Nanobody design against a Verrucomicrobiota nucleotidyltransferase domain

The starting design was a 116-residue nanobody set against a polymerase beta nucleotidyltransferase domain-containing protein from Verrucomicrobiota. All structures and binding changes here were computed, not measured. Numbering is sequential along each chain, without an antibody scheme.

Target: MSVEGISELKETAVAYQAAVQFPALNDPRYPVHRVARSLDPYLRVIVERFQPERIILFGSYAYGQPDEHSDFDLLIIRRNIISEKASNMEIAGAFWDVPGQRPSFTILSKTPERIADRLAVKSPFYEEILGKGLEVYVAS

Starting nanobody: EVQLVESGGGLVQAGGSLRLFCAASGFTSDSWLSAWLRQAPGKRREWVALIFRDGKTYYADSVKDRFTISRDNAKNTVSLQMNSLKPEDTAIYFCARSRVGSQLLWGQGTQVTVSS

Computed backbone of the complex, before any changes:
Amino acid sequence: MSVEGISELKETAVAYQAAVQFPALNDPRYPVHRVARSLDPYLRVIVERFQPERIILFGSYAYGQPDEHSDFDLLIIRRNIISEKASNMEIAGAFWDVPGQRPSFTILSKTPERIADRLAVKSPFYEEILGKGLEVYVAS
Amino acid sequence: EVQLVESGGGLVQAGGSLRLFCAASGFTSDSWLSAWLRQAPGKRREWVALIFRDGKTYYADSVKDRFTISRDNAKNTVSLQMNSLKPEDTAIYFCARSRVGSQLLWGQGTQVTVSS
Repeated sequence: MSVEGISELKETAVAYQAAVQFPALNDPRYPVHRVARSLDPYLRVIVERFQPERIILFGSYAYGQPDEHSDFDLLIIRRNIISEKASNMEIAGAFWDVPGQRPSFTILSKTPERIADRLAVKSPFYEEILGKGLEVYVAS
Repeated sequence: EVQLVESGGGLVQAGGSLRLFCAASGFTSDSWLSAWLRQAPGKRREWVALIFRDGKTYYADSVKDRFTISRDNAKNTVSLQMNSLKPEDTAIYFCARSRVGSQLLWGQGTQVTVSS
């Protein structure tokens, strides 16, 4: 191994040690803890590519009874998006870069202002997400 | 059942200030979202301000630079400082807060009236 190769390994190791972590996935109070390794690489792709403000897990893996057919349901709180549909599509597209069998996802992108609009109308769907959901990522 | 209680409302002259408070007993400080909303007579409810656990805040355009949302974790309260009040700010103001493992909690509201 060359000196150049050793330097590259050290830089890779430092980058890995600084990589974003998702400790909320390992909280045994939430069903997702049983499958944290299945979700972790996808959260990593989202954070690295799109720098969201927050990611909230909702649905059965947060507060229900998931099975092998259940989606990972993610609310992605983001700024600088052209549209929510476009943001959802680009995030889902990035999942093809994760090797292995891909789980099913539901991706909802919202700006903080659009979340506030859903609160104003007391949307039962968003009240459940914002009350019971698990905050799995917060930007530093 | 835990509920949120708003206080600090009242009558104020245009250009004046008020500070609203939102408190709950037994509510943990790990709420990740708190919000103020308002509803004026004959109008639909609108959001005013959000604050997240990390301290990040957002404001509706109509109140930006006049209102400040803040959180006091030691007192388990969220507050809304309202400066340069206008008659258009007249409304019932509601607090909403998340709680881990529970539905979003709502207060019953406090009246703010801004006279000319």

The binder's framework residues L37, R45, W47 and W106 lay against the target's helical surface between E113 and E127. Binder W32, L33 and L104 gathered around target L130. CDR2 reached the target's strands, where binder R53 and D54 formed salt bridges with target E135 and R54, respectively. All mutations below were in the binder.

Candidate 1, Y58->E with L104->Y, was predicted to bind far worse than the start. No reliable pose emerged. Binder Y58 had hydrogen-bonded to target E53, which a glutamate might repel, while L104 had rested on target E127 and L130. The two effects could not be separated.

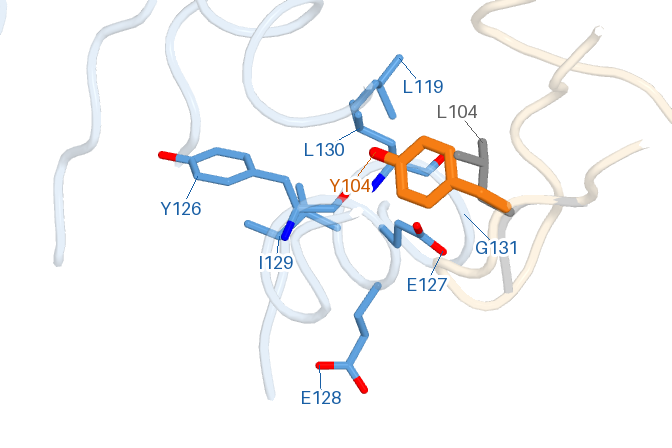
L104->Y near target E127 and L130, overlaid on the earlier pose, with the old side chain gray, the new one orange and target residues blue. The close-ups each come from a single predicted structure, whose polar contacts are dashed; the discussion ignores those that don't recur across predictions.

Candidate 2 combined L50->Y and L104->K and was strongly disfavored by the calculation. Its placement was uncertain. The binder's leucines had covered target A116 and L130, so added bulk at the former or charge at the latter may have been unwelcome.

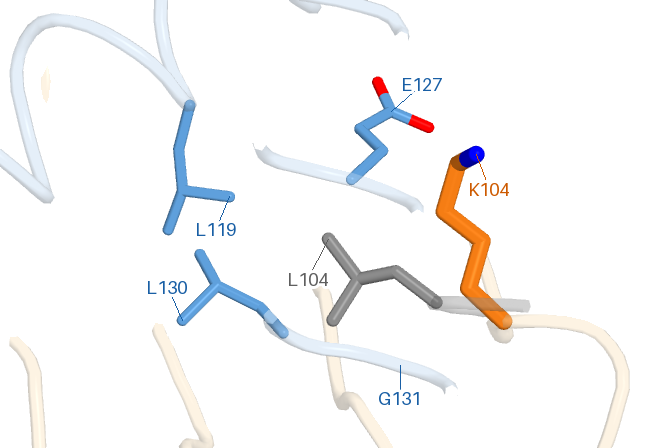
L104->K near target L119, E127 and L130, superimposed on the earlier pose.

Candidate 3, S98->P with L104->I, left computed binding about level and was not kept. Isoleucine preserved the packing on target E127 and L130, proline stayed as peripheral as serine, and binder W106 picked up target L119.

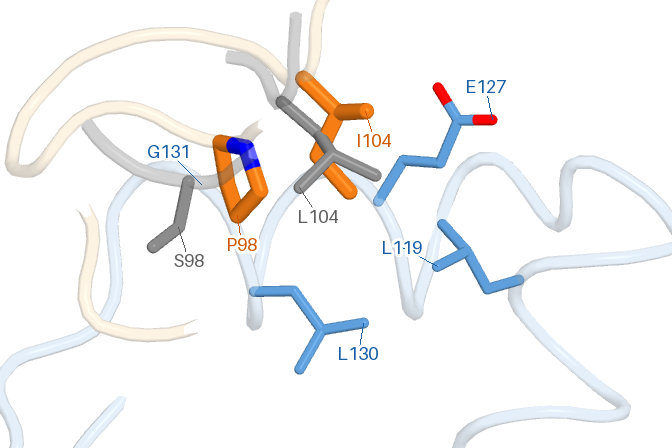
L104->I and S98->P beside target L119, E127, L130 and G131.

Candidate 4, Q103->G, made little difference in silico and was set aside. The glutamine had only grazed the target around E127 and K132, which may explain why it was dispensable, although binder L104 lost its packing on target L130.

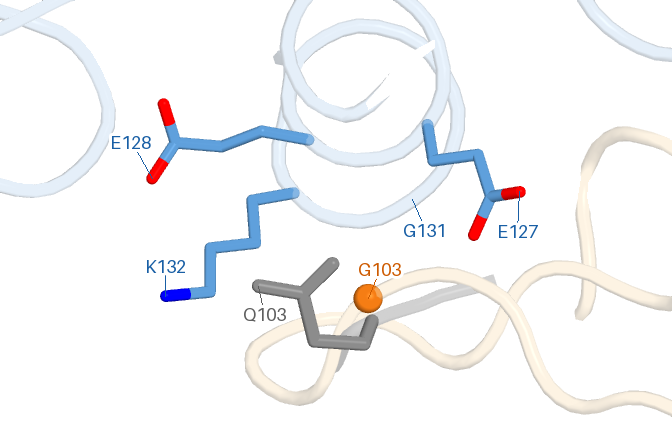
Q103->G beside target E127, E128, G131 and K132.

With F52->L in candidate 5, computed binding fell sharply. Leucine still packed on target R54, but may have been a poor substitute for an aromatic face against arginine. Binder R53 also came close to that like-charged residue, and binder R45 and L104 lost packing on target K122 and L130, respectively. A new backbone hydrogen bond from binder S102 to target G131 did not compensate.

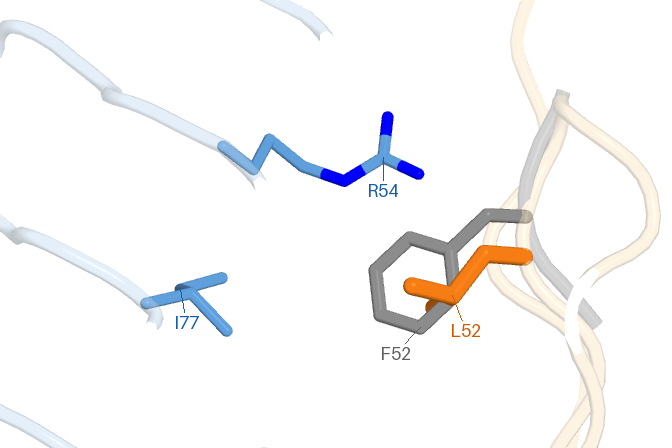
F52->L beside target R54 and I77.

Candidate 6, Y58->A, was predicted to destabilize the complex severely. The model could not place it with confidence. Alanine could supply neither the tyrosine's hydrogen bond to target E53 nor its ring against P112. This loss alone might also have accounted for candidate 1.

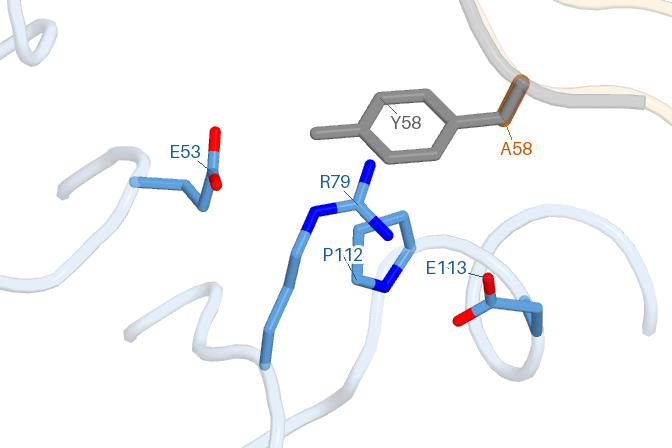
Y58->A near target E53, R79, P112 and E113.

Candidate 7, W32->Y, underperformed the start in silico. Tyrosine kept the packing and backbone hydrogen bond at target L130 and added a bond to the I129 backbone, but gave up I56 and E135. Covering that patch apparently mattered more than hydrogen bonding.

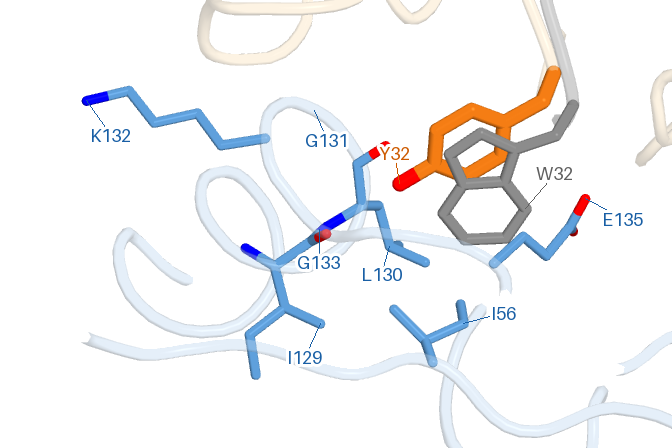
W32->Y among target I56, I129, L130 and E135.

Candidate 8 paired L50->N with F52->E and was predicted to bind much worse. It had no dependable pose. Both mutations put polar groups where hydrophobic side chains had met the target, at A116 and R54, and any attraction between glutamate and arginine seemed insufficient.

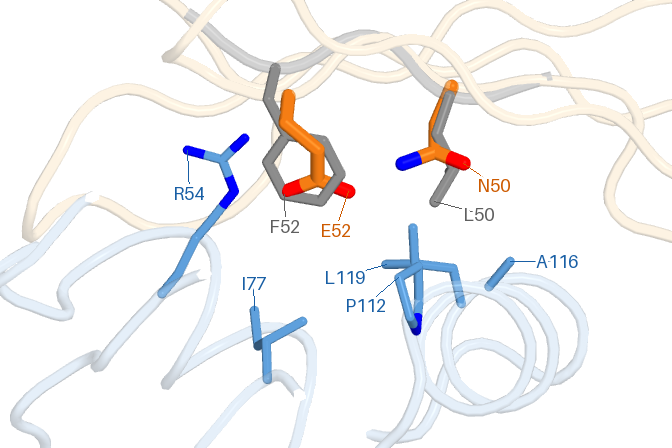
F52->E and L50->N near target R54 and A116, laid onto the earlier pose.

Candidate 9, R99->H with V100->P, was favored by the calculation and became the best design so far. Both positions only brushed the target near G131, before and after, while binder L104 gained packing on that glycine. Proline may have stiffened CDR3, but the contacts explained little and neither mutation was tested alone.

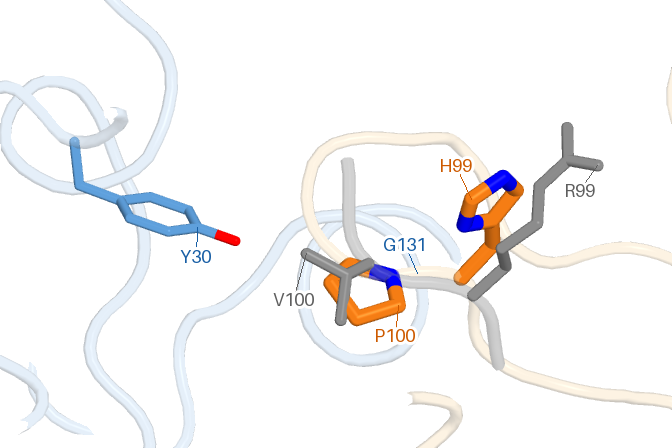
V100->P and R99->H near target Y30 and G131.

Candidate 10 added L50->W, R53->E, P100->I and L104->T, and computed binding dropped far below that of candidate 9. No convincing pose was found. Glutamate replaced the salt-bridge partner of target E135 with a like charge, tryptophan may have crowded A116, threonine offered L130 less hydrophobic surface, and the loop lost its proline. Any of these could have contributed.

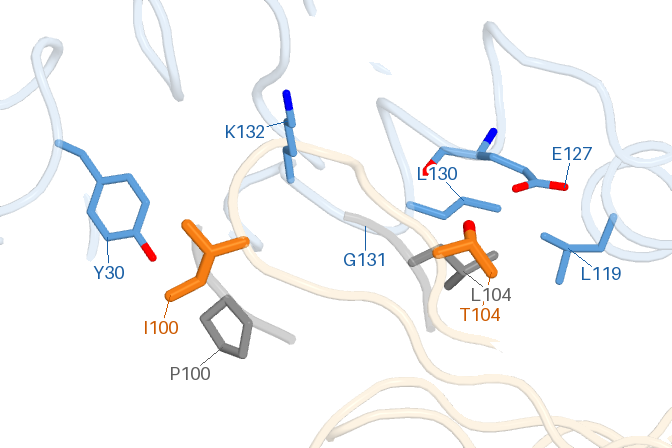
L104->T and P100->I near target Y30, E127, L130 and G131, overlaid on the earlier pose.

Candidate 11, carrying A35->Y, F52->G, G101->V and Q103->S, was also heavily disfavored against candidate 9. Its binding mode was unresolved. Binder positions 35, 101 and 103 had made only glancing contact, so losing the ring on target R54 was a plausible cause, though not an isolated one.

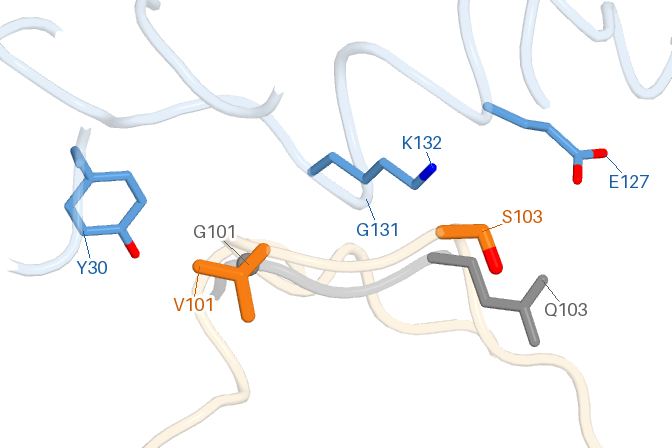
G101->V and Q103->S near target Y30, G131 and K132, superimposed on the earlier pose.

Candidate 12, W32->L, outperformed candidate 9 in silico and was carried forward. Unlike tyrosine, leucine retained packing on target I56, L130 and E135, and its smaller size may have let the binder settle differently. Binder R45 gained a hydrogen bond to the target's A120 backbone, and Q103 reached target E128. Binder L104 took over target L119 from L37 while releasing G131.

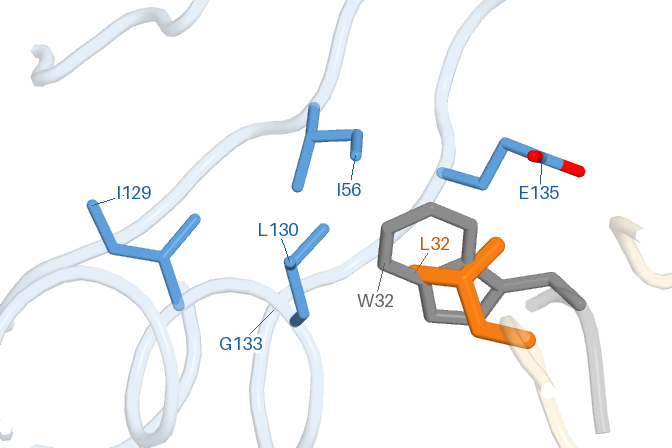
W32->L among target I56, L130 and E135.

Candidate 13, K56->R with S98->T, was predicted to bind about as well as candidate 12 and was not adopted. Arginine hydrogen-bonded to the target's A139 backbone but approached the positive R54. Threonine packed on target L130 and G131, while binder L33 lost L130. Gains and losses may have cancelled.

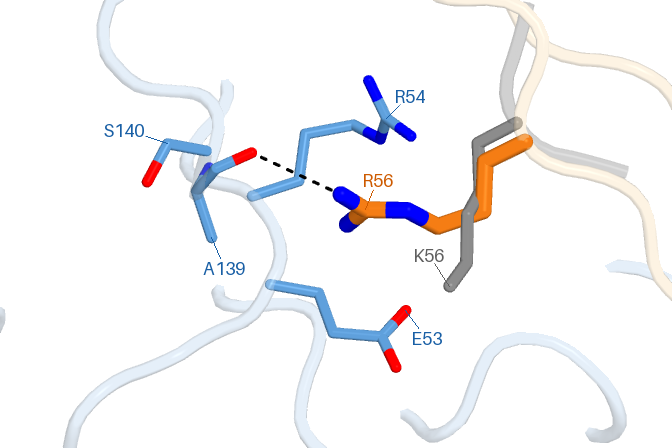
K56->R near target E53, R54 and A139.

Candidate 14, D54->W with G101->N, was predicted to destabilize the complex greatly relative to candidate 12. It yielded no trustworthy pose. Binder D54 had paired with target R54 and packed on V138, whereas G101 had been marginal, making the lost salt bridge the likelier, though unproven, cause.

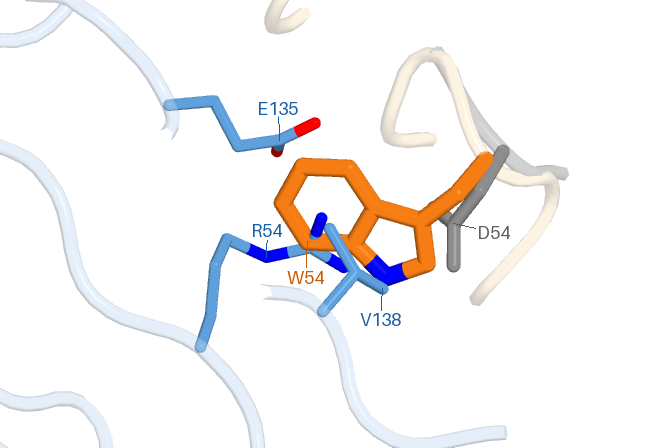
D54->W near target R54, E135 and V138, laid onto the earlier pose.

Candidate 15 introduced G101->T, S102->L, Q103->G and L104->M, and computed binding went up over candidate 12, so all four were kept. Methionine maintained the packing on target L119, E127 and L130. Binder position 102 lost its backbone hydrogen bond to target K132, position 103 lost its packing on E128, and position 101 remained peripheral. Elsewhere, binder L37 regained target L119 and S98 hydrogen-bonded to the L130 backbone. The loop may have reseated, but no single mutation could be credited.

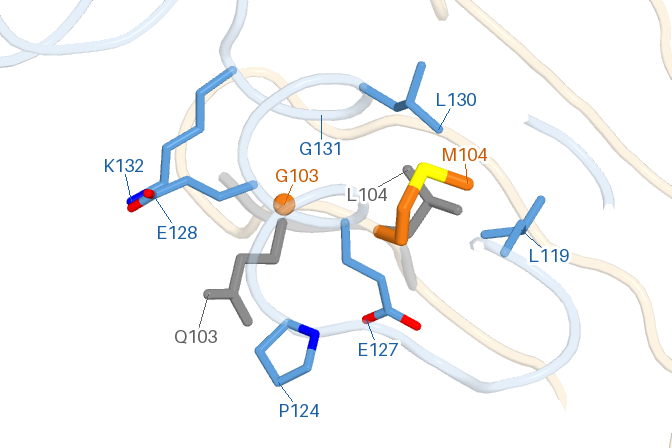
L104->M and Q103->G near target L119, E127, L130 and K132.

Candidate 15 was the best design overall, with a confidently modelled interface and far better predicted binding than the start. It carried W32->L, R99->H, V100->P, G101->T, S102->L, Q103->G and L104->M.

Final nanobody: EVQLVESGGGLVQAGGSLRLFCAASGFTSDSLLSAWLRQAPGKRREWVALIFRDGKTYYADSVKDRFTISRDNAKNTVSLQMNSLKPEDTAIYFCARSHPTLGMLWGQGTQVTVSS

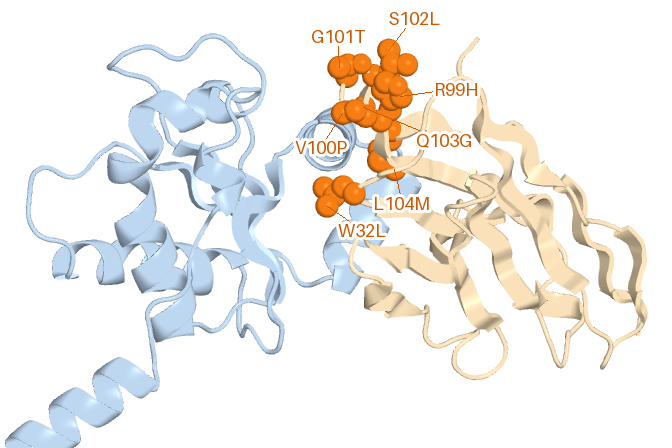
The final complex, with the target pale blue, the binder pale orange and side chains that differ from the start as orange spheres.

For this target, the predictions favored hydrophobic cover around L119 and L130, with leucine at binder position 32 and leucine, isoleucine or methionine at 104. They favored keeping binder F52 and D54 against target R54, Y58 against target E53 and P112, and L50 on target A116, although the evidence for D54 and L50 came only from combined mutations. Binder L37, R45, W47 and W106 lined the helical surface but were never varied. CDR3 positions 98 to 103 left the most room for change. The calculations argued against tyrosine at 32 and removing the rings at 52 or 58, and less certainly against bulky or polar residues at 50 and 104.